Researcher: The target is a DUF4382 domain-containing protein from Flavobacteriaceae.

Target sequence: MFLKKLMFSSILLCASLCCPEEDIEDCSLVNCVAVDNSIYITFVDNTSGENLITDGTYDATQIEIVDLDSNPVNFELQKDFENEDTLVVDLQNTTIGNQDYRILLGDTVSFNFTLTTFSGAGSICCGPYTGIDNASLTGIEGEFVNQGTLPIAITVFIL

Starting minibinder: QRRKSGIKIFDKNVGDDIYLVPIFLRSSPIPAFYINKDGKLKPVNYPVSTREEVKELYEELENMLKNKDYSEEKKKILEQILEYLKKELEQ

Computed backbone of the complex, before any changes:
């Protein structure tokens, strides 16, 4: 039975698998994802869908990110699998709780990304993960999938 | 409106010769993949995906492979992911 085999077992067994001694002790057979606590942001033209960093409309010097205390937040530009530019904010050692980032692009674009995070137990072999209770964009049109965990990818539509 | 593709793929190096290919679906988390030192794609233990989500991922990756021009290395990565997903869907 498919439902009994994977979907039901995986969700409920995460807690109960902490008890079975044989599976817990053989972590060498488990492939873990390296922890990626990043926010990935893509800026696109709302009409054409062109990436506005990649096409040269904006460059890295026109990007600023600040937190609630107006402290600068470090970021990098990375190429994605499609060779399009993506803004990456690495939240390594993220404080659990509410976070609010203000993103500035050029002189006229400003928006906020807010998220609330928590520490999830994960598994014995792979350790904890950073969960997401809430995530929202304010002040701009955008799109993201609420996956319940970091990393999160956001597309922002520039008019 | 150009609100498109819930799938993002990023190249990340993990360790010396392992790549993590994180994939984001629009509706829920999906298994991530990495390429081990032998060049083989391995799924990572991660929250479960429904059969519908796996099918959606398969179809979107298939469209990407058919409609976009990738290097031979990236084509091989996508083909390995597609082969893995195809086997999952056949169970």
């Amino acid at each position: 039975m498919f439902l009994k085999k994977l979907m039901f077992s995986s969700i409920l067994l995460c807690a109960s698998l902490c008890c079975p001694e044989e599976d817990i002790e053989d972590c060498s057979l488990v492939n873990c994802v390296a922890v990626d606590n990043s926010i990935y942001i893509t800026f696109v033209d709302n009409t054409s869908g062109e990436n506005l960093i990649t096409d040269g409309t904006y460059d890295a010097t026109q990007i600023e990110i600040v937190d609630l205390d107006s402290n600068p937040v470090n970021f990098e530009l990375q190429k994605d699998f499609e060779n399009e530019d993506t803004l990456v904010v690495d939240l390594q050692n993220t404080t659990i709780g509410n976070q609010d980032y203000r993103i500035l692009l050029g002189d006229t674009v400003s928006f906020n990304f807010t998220l609330t995070t928590f520490s999830g137990a994960g598994s014995i072999c792979c350790g904890p993960y950073t969960g997401i209770d809430n995530a929202s964009l304010t002040g701009i049109e955008g799109e993201f999938v609420n996956q319940g965990t970091l990393p999160i990818a956001i597309t922002v539509f520039i008019l | 409106q150009r609100r498109k593709s819930g799938i993002k793929i990023f190249d990340k190096n993990v360790g010396d010769d392992i790549y993590l290919v994180p994939i984001f679906l629009r509706s829920s988390p999906i298994p991530a993949f990495y390429i081990n030192k032998d060049g083989k794609l391995k799924p990572v233990n991660y929250p479960v995906s429904t059969r519908e989500e796996v099918k959606e991922l398969y179809e979107e990756l298939e469209n990407m492979l058919k409609n976009k021009d990738y290097s031979e290395e990236k084509k091989k990565i996508l083909e390995q992911i597609l082969e893995y997903l195809k086997k999952e869907l056949e169970q």

Modeller: All structures and effects of replacements here are computed predictions, not measurements.

Researcher: Would F10A+Y70I strengthen the binder's grip on the target?

Modeller: No, the predicted grip is far weaker. The binder's Phe10 lies against target Tyr40, Asp80 and Thr86, while its Tyr70 touches target Phe81 and hydrogen-bonds to Glu82. The mutant has no reliable placement, and losing either ring could be responsible.

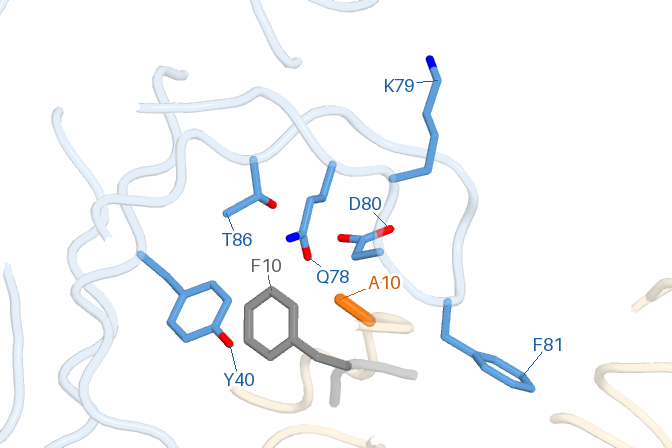
F10A near target Tyr40, Asp80 and Thr86, with the old side chain gray, the new one orange and target residues blue. Only one of the repeated predictions is pictured each time, with dashes for its possible hydrogen bonds; a bond that most other predictions lack is treated as absent in the text.

Researcher: Is S27G+P29T+Y70K predicted to strengthen or weaken binding?

Modeller: To weaken it greatly, leaving the complex uncertain. The binder gives up Pro29, which rests on target Gln147, and the Tyr70 ring. Lysine could in principle pair with target Glu82, but does not rescue this combination.

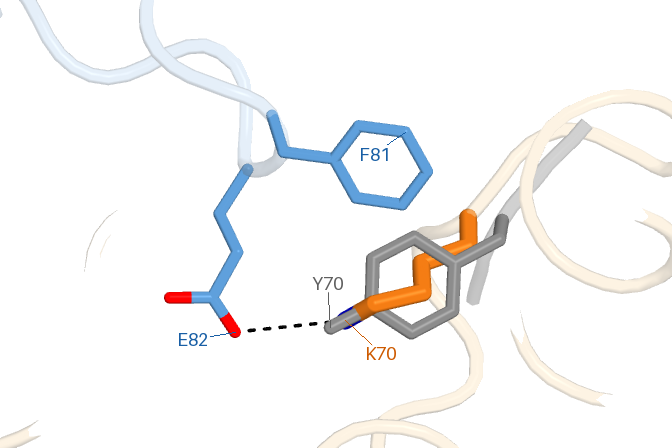
Y70K beside target Phe81 and Glu82.

Researcher: Does K4A+Y70L make this a weaker binder?

Modeller: Yes, it is predicted weaker, with no dependable docking. Binder Lys4 only grazes target Glu143, so losing Tyr70 seems the likelier cause.

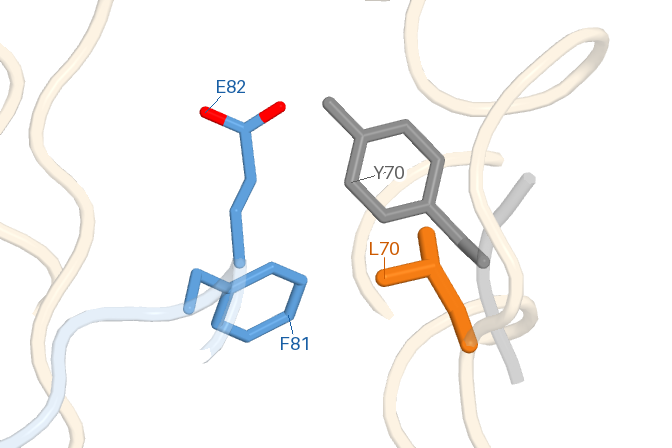
Y70L beside target Phe81 and Glu82.

Researcher: K12R+S27Y: keep or toss?

Modeller: Either; predicted binding is about the same, so the baseline stays. Binder Arg12 keeps lysine's salt bridge to target Asp36, adds another to Asp90 and hydrogen-bonds to Ser38 and Tyr40. Binder Tyr27 covers target Glu143 through Val145, where serine hardly reaches. These extra contacts bring no evident benefit.

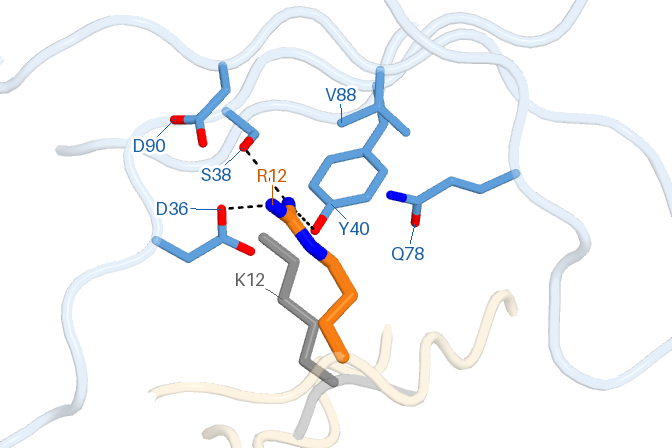
K12R among target Asp36, Ser38, Tyr40 and Asp90.

Researcher: Would R3Q+L25M+K74L tighten the grip?

Modeller: No, modelled binding is far weaker, without a trustworthy pose. In the baseline, binder Arg3 leans on target Phe157, and binder Leu25 has no steady partner. Binder Lys74 hydrogen-bonds to the backbone of target Phe81, which a leucine side chain cannot do, a plausible cause.

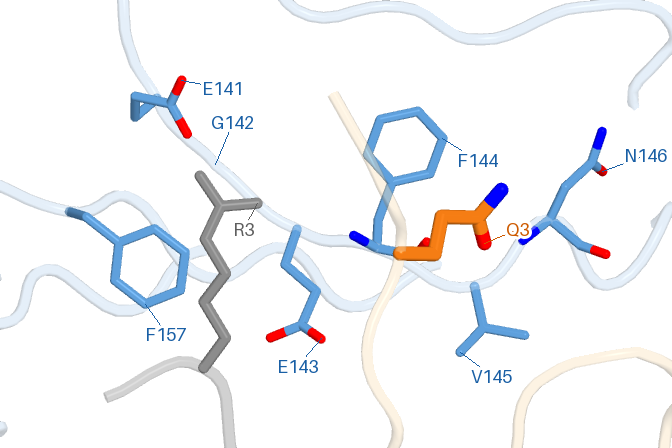
R3Q near target Glu143 and Phe157, with the mutant laid onto the earlier pose.

Researcher: Is V14A+S27F expected to strengthen or weaken binding?

Modeller: Neither; predicted binding holds about level. Shortening binder Val14 loses target Ala34, and the binder's Phe27 finds no lasting contact, while its Arg3 gains a salt bridge to target Glu84.

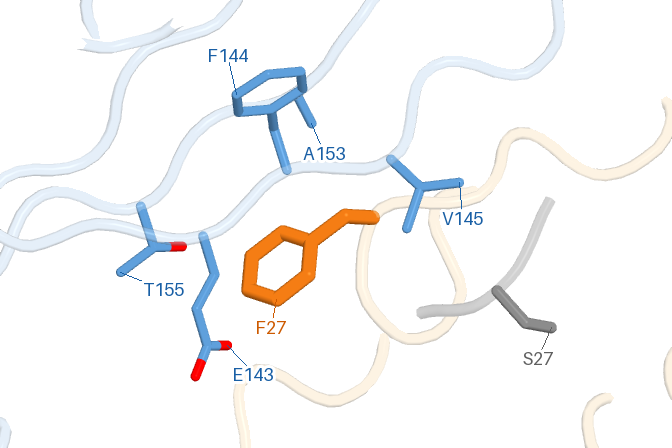
S27F near target Glu143, Phe144 and Val145, with the old binder laid onto the new pose.

Researcher: Is the binder weaker with V14E+S28A+N36D?

Modeller: Not weaker, just about equivalent in the prediction. Binder Glu14 touches target Ala34 as valine does, binder Ala28 settles on target Val145, and binder position 36 still has no steady contact. The starting design remains the baseline.

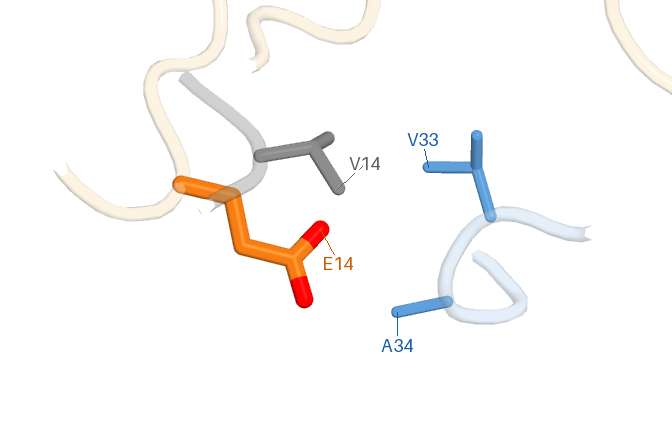
V14E beside target Val33 and Ala34.

Researcher: K4R+I23F+Y34I: keep or toss?

Modeller: Keep; predicted binding improves, and this becomes the baseline. On the binder's second strand, Ile23 makes no steady contact, whereas Phe23 reaches target Pro151, Ile152 and Ala153, a nonpolar patch suited to a ring. The pose shifts, bringing binder Phe10 onto target Ala153 in place of binder Phe24, and binder Tyr19 onto target Val33 and Ala34. The binder's Arg4 and Ile34 touch little, so I23F is the likeliest contributor, though it is not isolated.

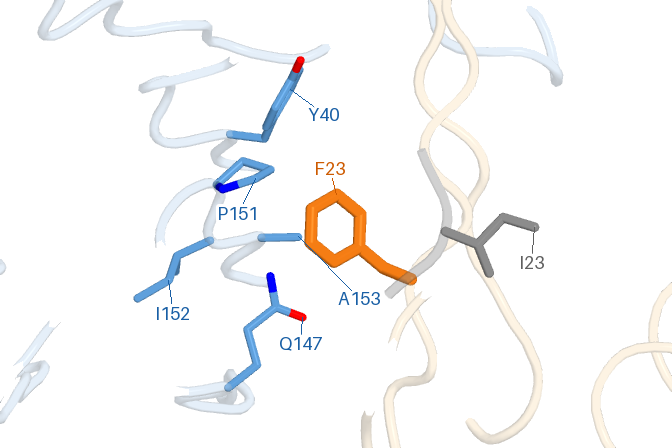
I23F beside target Pro151, Ile152 and Ala153.

Researcher: Would F10L+V44M strengthen the grip?

Modeller: No, computed binding stays roughly where it is. Of phenylalanine's partners, binder Leu10 retains only target Tyr40. Binder position 44 leaves target Val33, which binder Ala32 picks up. A smaller hydrophobic residue at position 10 seems tolerable, but neither replacement is carried forward.

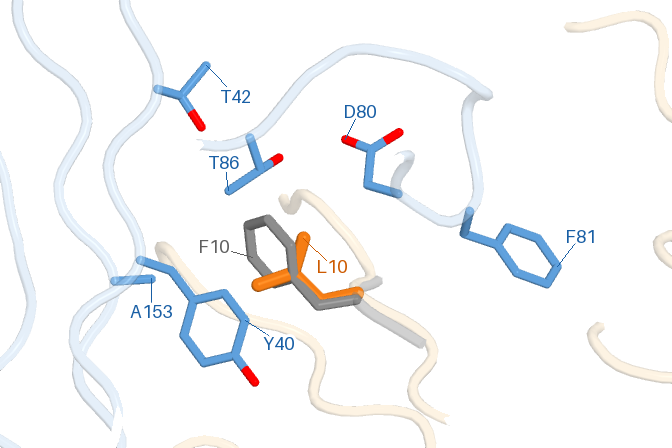
F10L near target Tyr40, Thr86 and Ala153.

Researcher: Is V21A+K74F predicted to strengthen or weaken binding?

Modeller: To weaken it sharply, with no convincing bound arrangement. Binder Val21 only brushes target Pro151, but binder Lys74 now hydrogen-bonds to target Asn83 as well as the Phe81 backbone. A phenyl ring cannot donate those bonds, which may explain the drop.

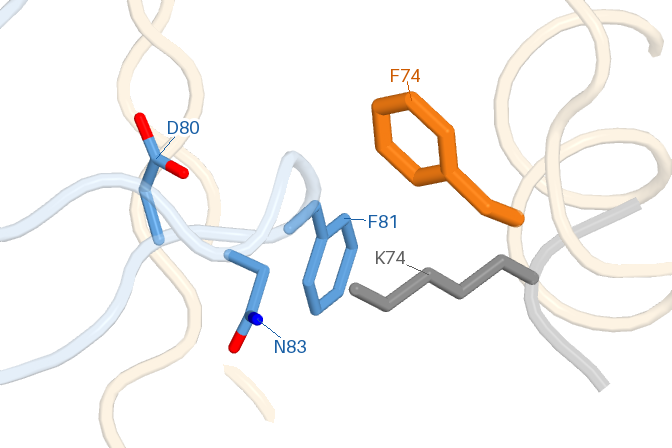
K74F beside target Asp80, Phe81 and Asn83.

Researcher: Does R2M+I9F+I77V weaken the binder?

Modeller: Yes, predicted binding is weaker. Binder Met2 loses arginine's faint contacts, while binder Phe9 preserves the backbone hydrogen bond and packing with target Phe81. On the binder's second helix, the shorter Val77 scarcely reaches that ring, and Lys74 loses target Asn83. A poorer fit around this target loop may be the cost.

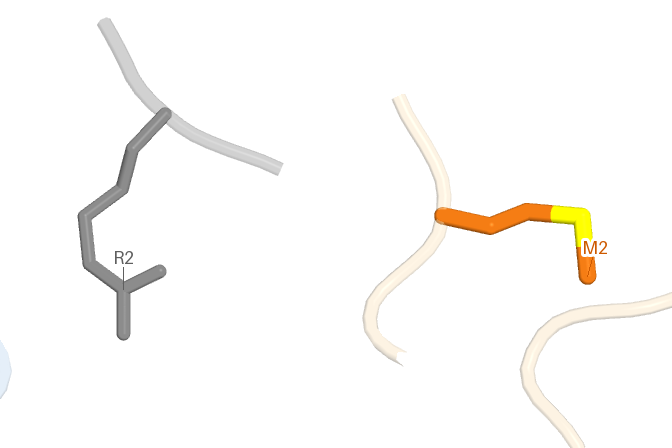
R2M, with the old binder laid onto the new pose and no target residue close enough to draw.

Researcher: D11Q+V44Y: keep or toss?

Modeller: Keep; predicted binding improves greatly, making this the baseline. On the binder's first strand, Asp11 hydrogen-bonds to the backbone of target Phe81; its replacement bonds to the backbone of target Lys79 and lies against Asp80 and Phe81. A neutral amide plausibly suits the acidic Asp80 better than another negative charge. Binder Lys12 also gains a salt bridge to target Asp90, and binder Pro29 meets target Pro151. Binder Tyr44 has no steady contact, and several contacts with target Val33 disappear. That points toward D11Q, although the replacements are not separated.

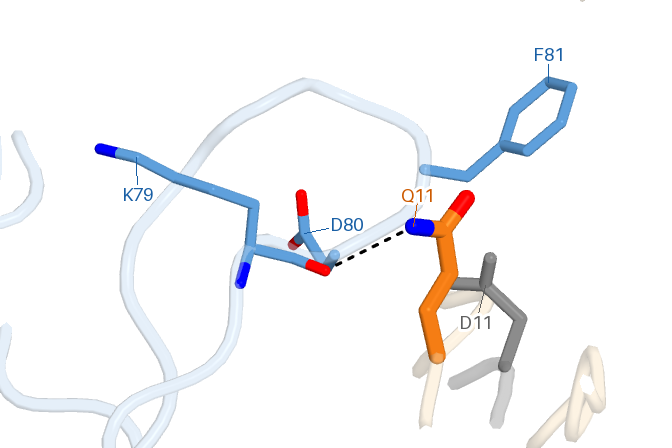
D11Q beside target Lys79, Asp80 and Phe81.

Researcher: Would K42V+V48P+Y70L improve the grip?

Modeller: No, it weakens the modelled grip. Binder positions 42 and 48 make no steady contact before or after. Binder Leu70 still touches target Phe81 but loses tyrosine's packing and hydrogen bond with Glu82, suggesting that hydrophobic bulk alone is insufficient here.

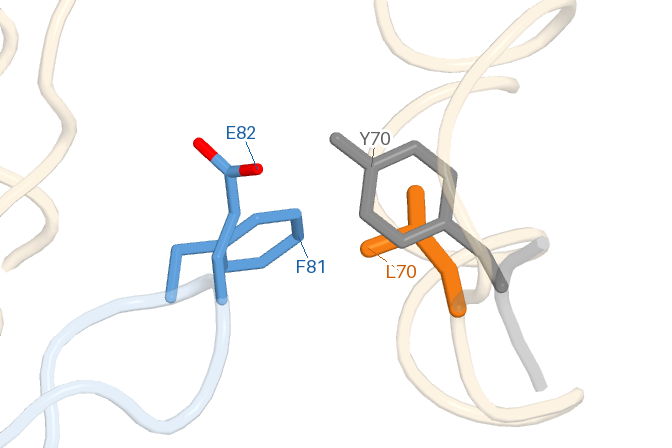
Y70L near target Phe81 and Glu82.

Researcher: Is R2K+M64Y+L78I expected to strengthen or weaken binding?

Modeller: It is predicted to weaken it. Binder Tyr64 gains contact with target Phe81 and Glu82, and binder Ile78 keeps leucine's contact with Phe81. However, the binder's Tyr70 loses target Phe81, its Lys74 loses target Asn83, and its position 2 loses target Phe157. The added ring may displace useful neighbours.

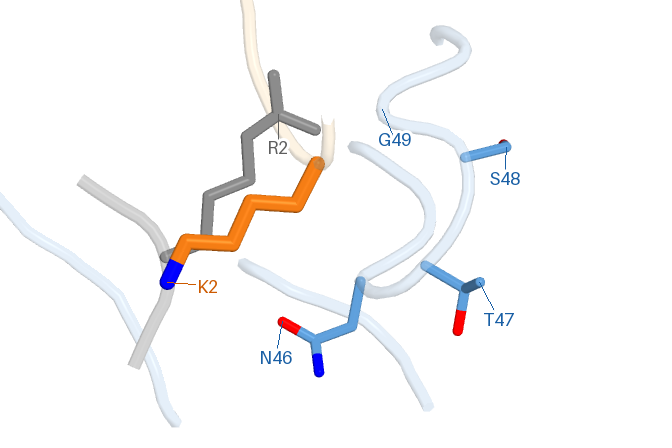
R2K near target Asn46 through Gly49, with the old binder laid onto the new pose.

Researcher: Does R2E+R4W make a weaker binder?

Modeller: No, a roughly equivalent one by prediction, so the baseline stands. Binder Trp4 reaches target Ala153 and Thr155, where arginine has no steady hold. Binder position 2 lets go of target Phe157, but binder Arg3 takes over, perhaps compensating.

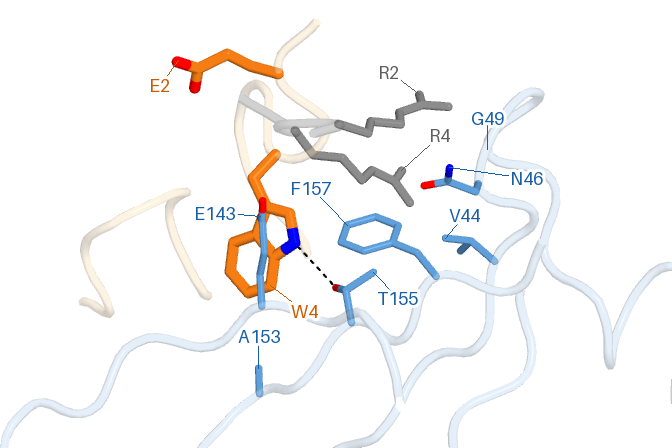
R2E+R4W near target Asn46, Ala153, Thr155 and Phe157.

Researcher: I9F+L20Y+S28L: keep or toss?

Modeller: Toss; computed binding is far worse. Binder positions 9 and 20 still touch target Phe81, but binder Gln11 no longer does, so the larger rings may crowd that site. Binder position 28 also moves from target Gln147 to Val145, and binder Pro29 loses target Pro151.

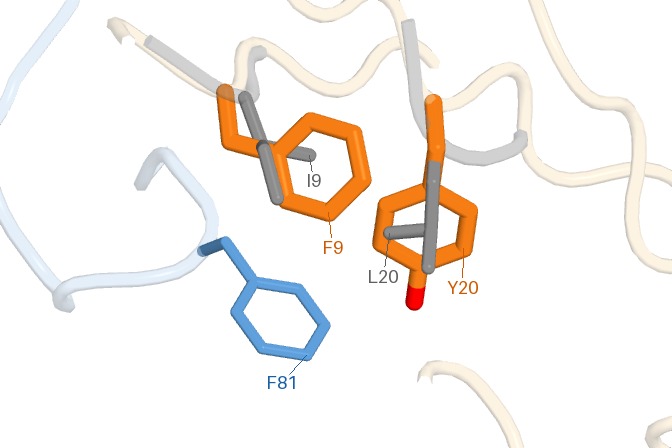
I9F+L20Y around target Phe81.

Researcher: Would F10H+P47L+K74I strengthen the grip?

Modeller: No, predicted binding falls steeply, and the binder cannot be placed with confidence. Its Pro47 has no steady contact to lose. Histidine is more polar than the phenylalanine facing target Tyr40, Thr86 and Ala153, and isoleucine lacks the hydrogen-bonding tip of binder Lys74. Either could matter.

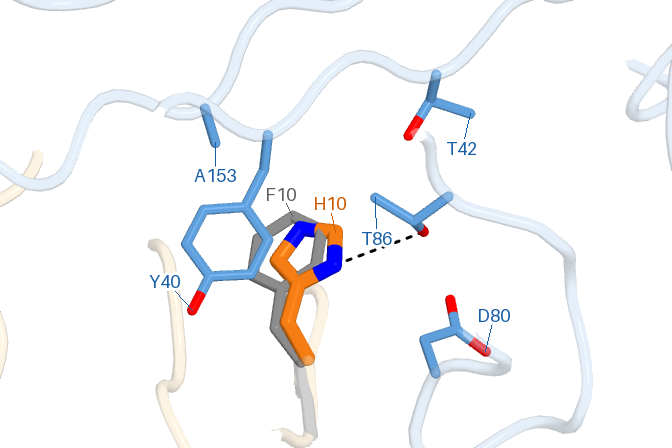
F10H near target Tyr40, Thr86 and Ala153.

Researcher: Is V21L+Y46H+P47N predicted to strengthen or weaken binding?

Modeller: To weaken it. Binder Leu21 keeps valine's contact with target Tyr40, while the binder's His46 and Asn47 touch little or nothing. Its Ser28 loses target Gln147, and its Pro29 slips from target Pro151 to Gln147. The contacts do not clearly explain the loss.

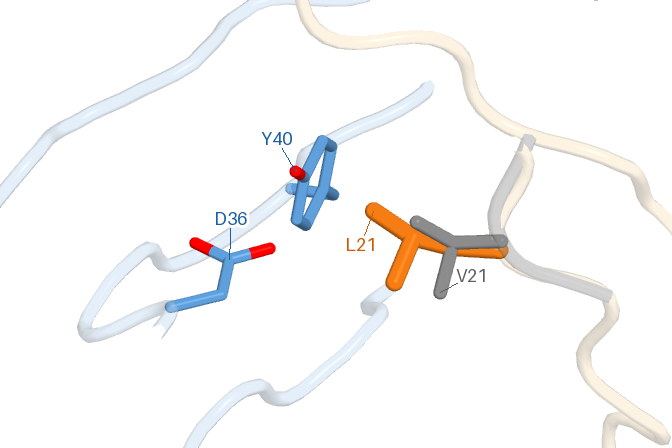
V21L beside target Asp36 and Tyr40.

Researcher: Which design comes out best overall?

Modeller: The one carrying K4R+D11Q+I23F+Y34I+V44Y, which has a confidently modelled interface and is predicted to bind far better than the start.

Final sequence: QRRRSGIKIFQKNVGDDIYLVPFFLRSSPIPAFIINKDGKLKPYNYPVSTREEVKELYEELENMLKNKDYSEEKKKILEQILEYLKKELEQ

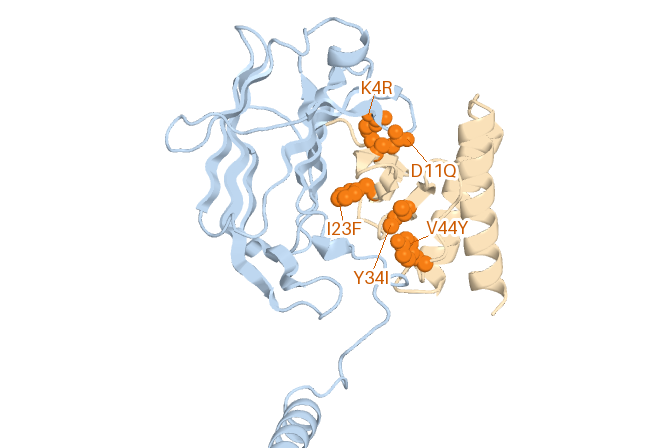
The whole final complex, with the target pale blue, the binder pale orange and side chains that differ from the start as orange spheres.

Researcher: What does this target want from a binder?

Modeller: The predictions favor a close fit around target Phe81, supplied by the binder's aliphatic Ile9, Leu20 and Leu78 and a backbone hydrogen bond from Ile9. Around that, they favor binder Tyr70 for target Glu82, binder Lys74 for target Asn83 and the Phe81 backbone, and a neutral binder Gln11 beside target Asp80.

They also favor binder Phe23 on target Pro151 through Ala153, phenylalanine or leucine at binder position 10 against target Tyr40, and lysine or arginine at binder position 12 for target Asp36 and Asp90. Binder positions 4 and 14 appear more forgiving.

The predictions argue against replacing the binder's Tyr70 or Lys74, putting alanine or histidine at its position 10, or adding rings at its positions 9, 20 or 64 around target Phe81, though each warning rests on mutants with several replacements.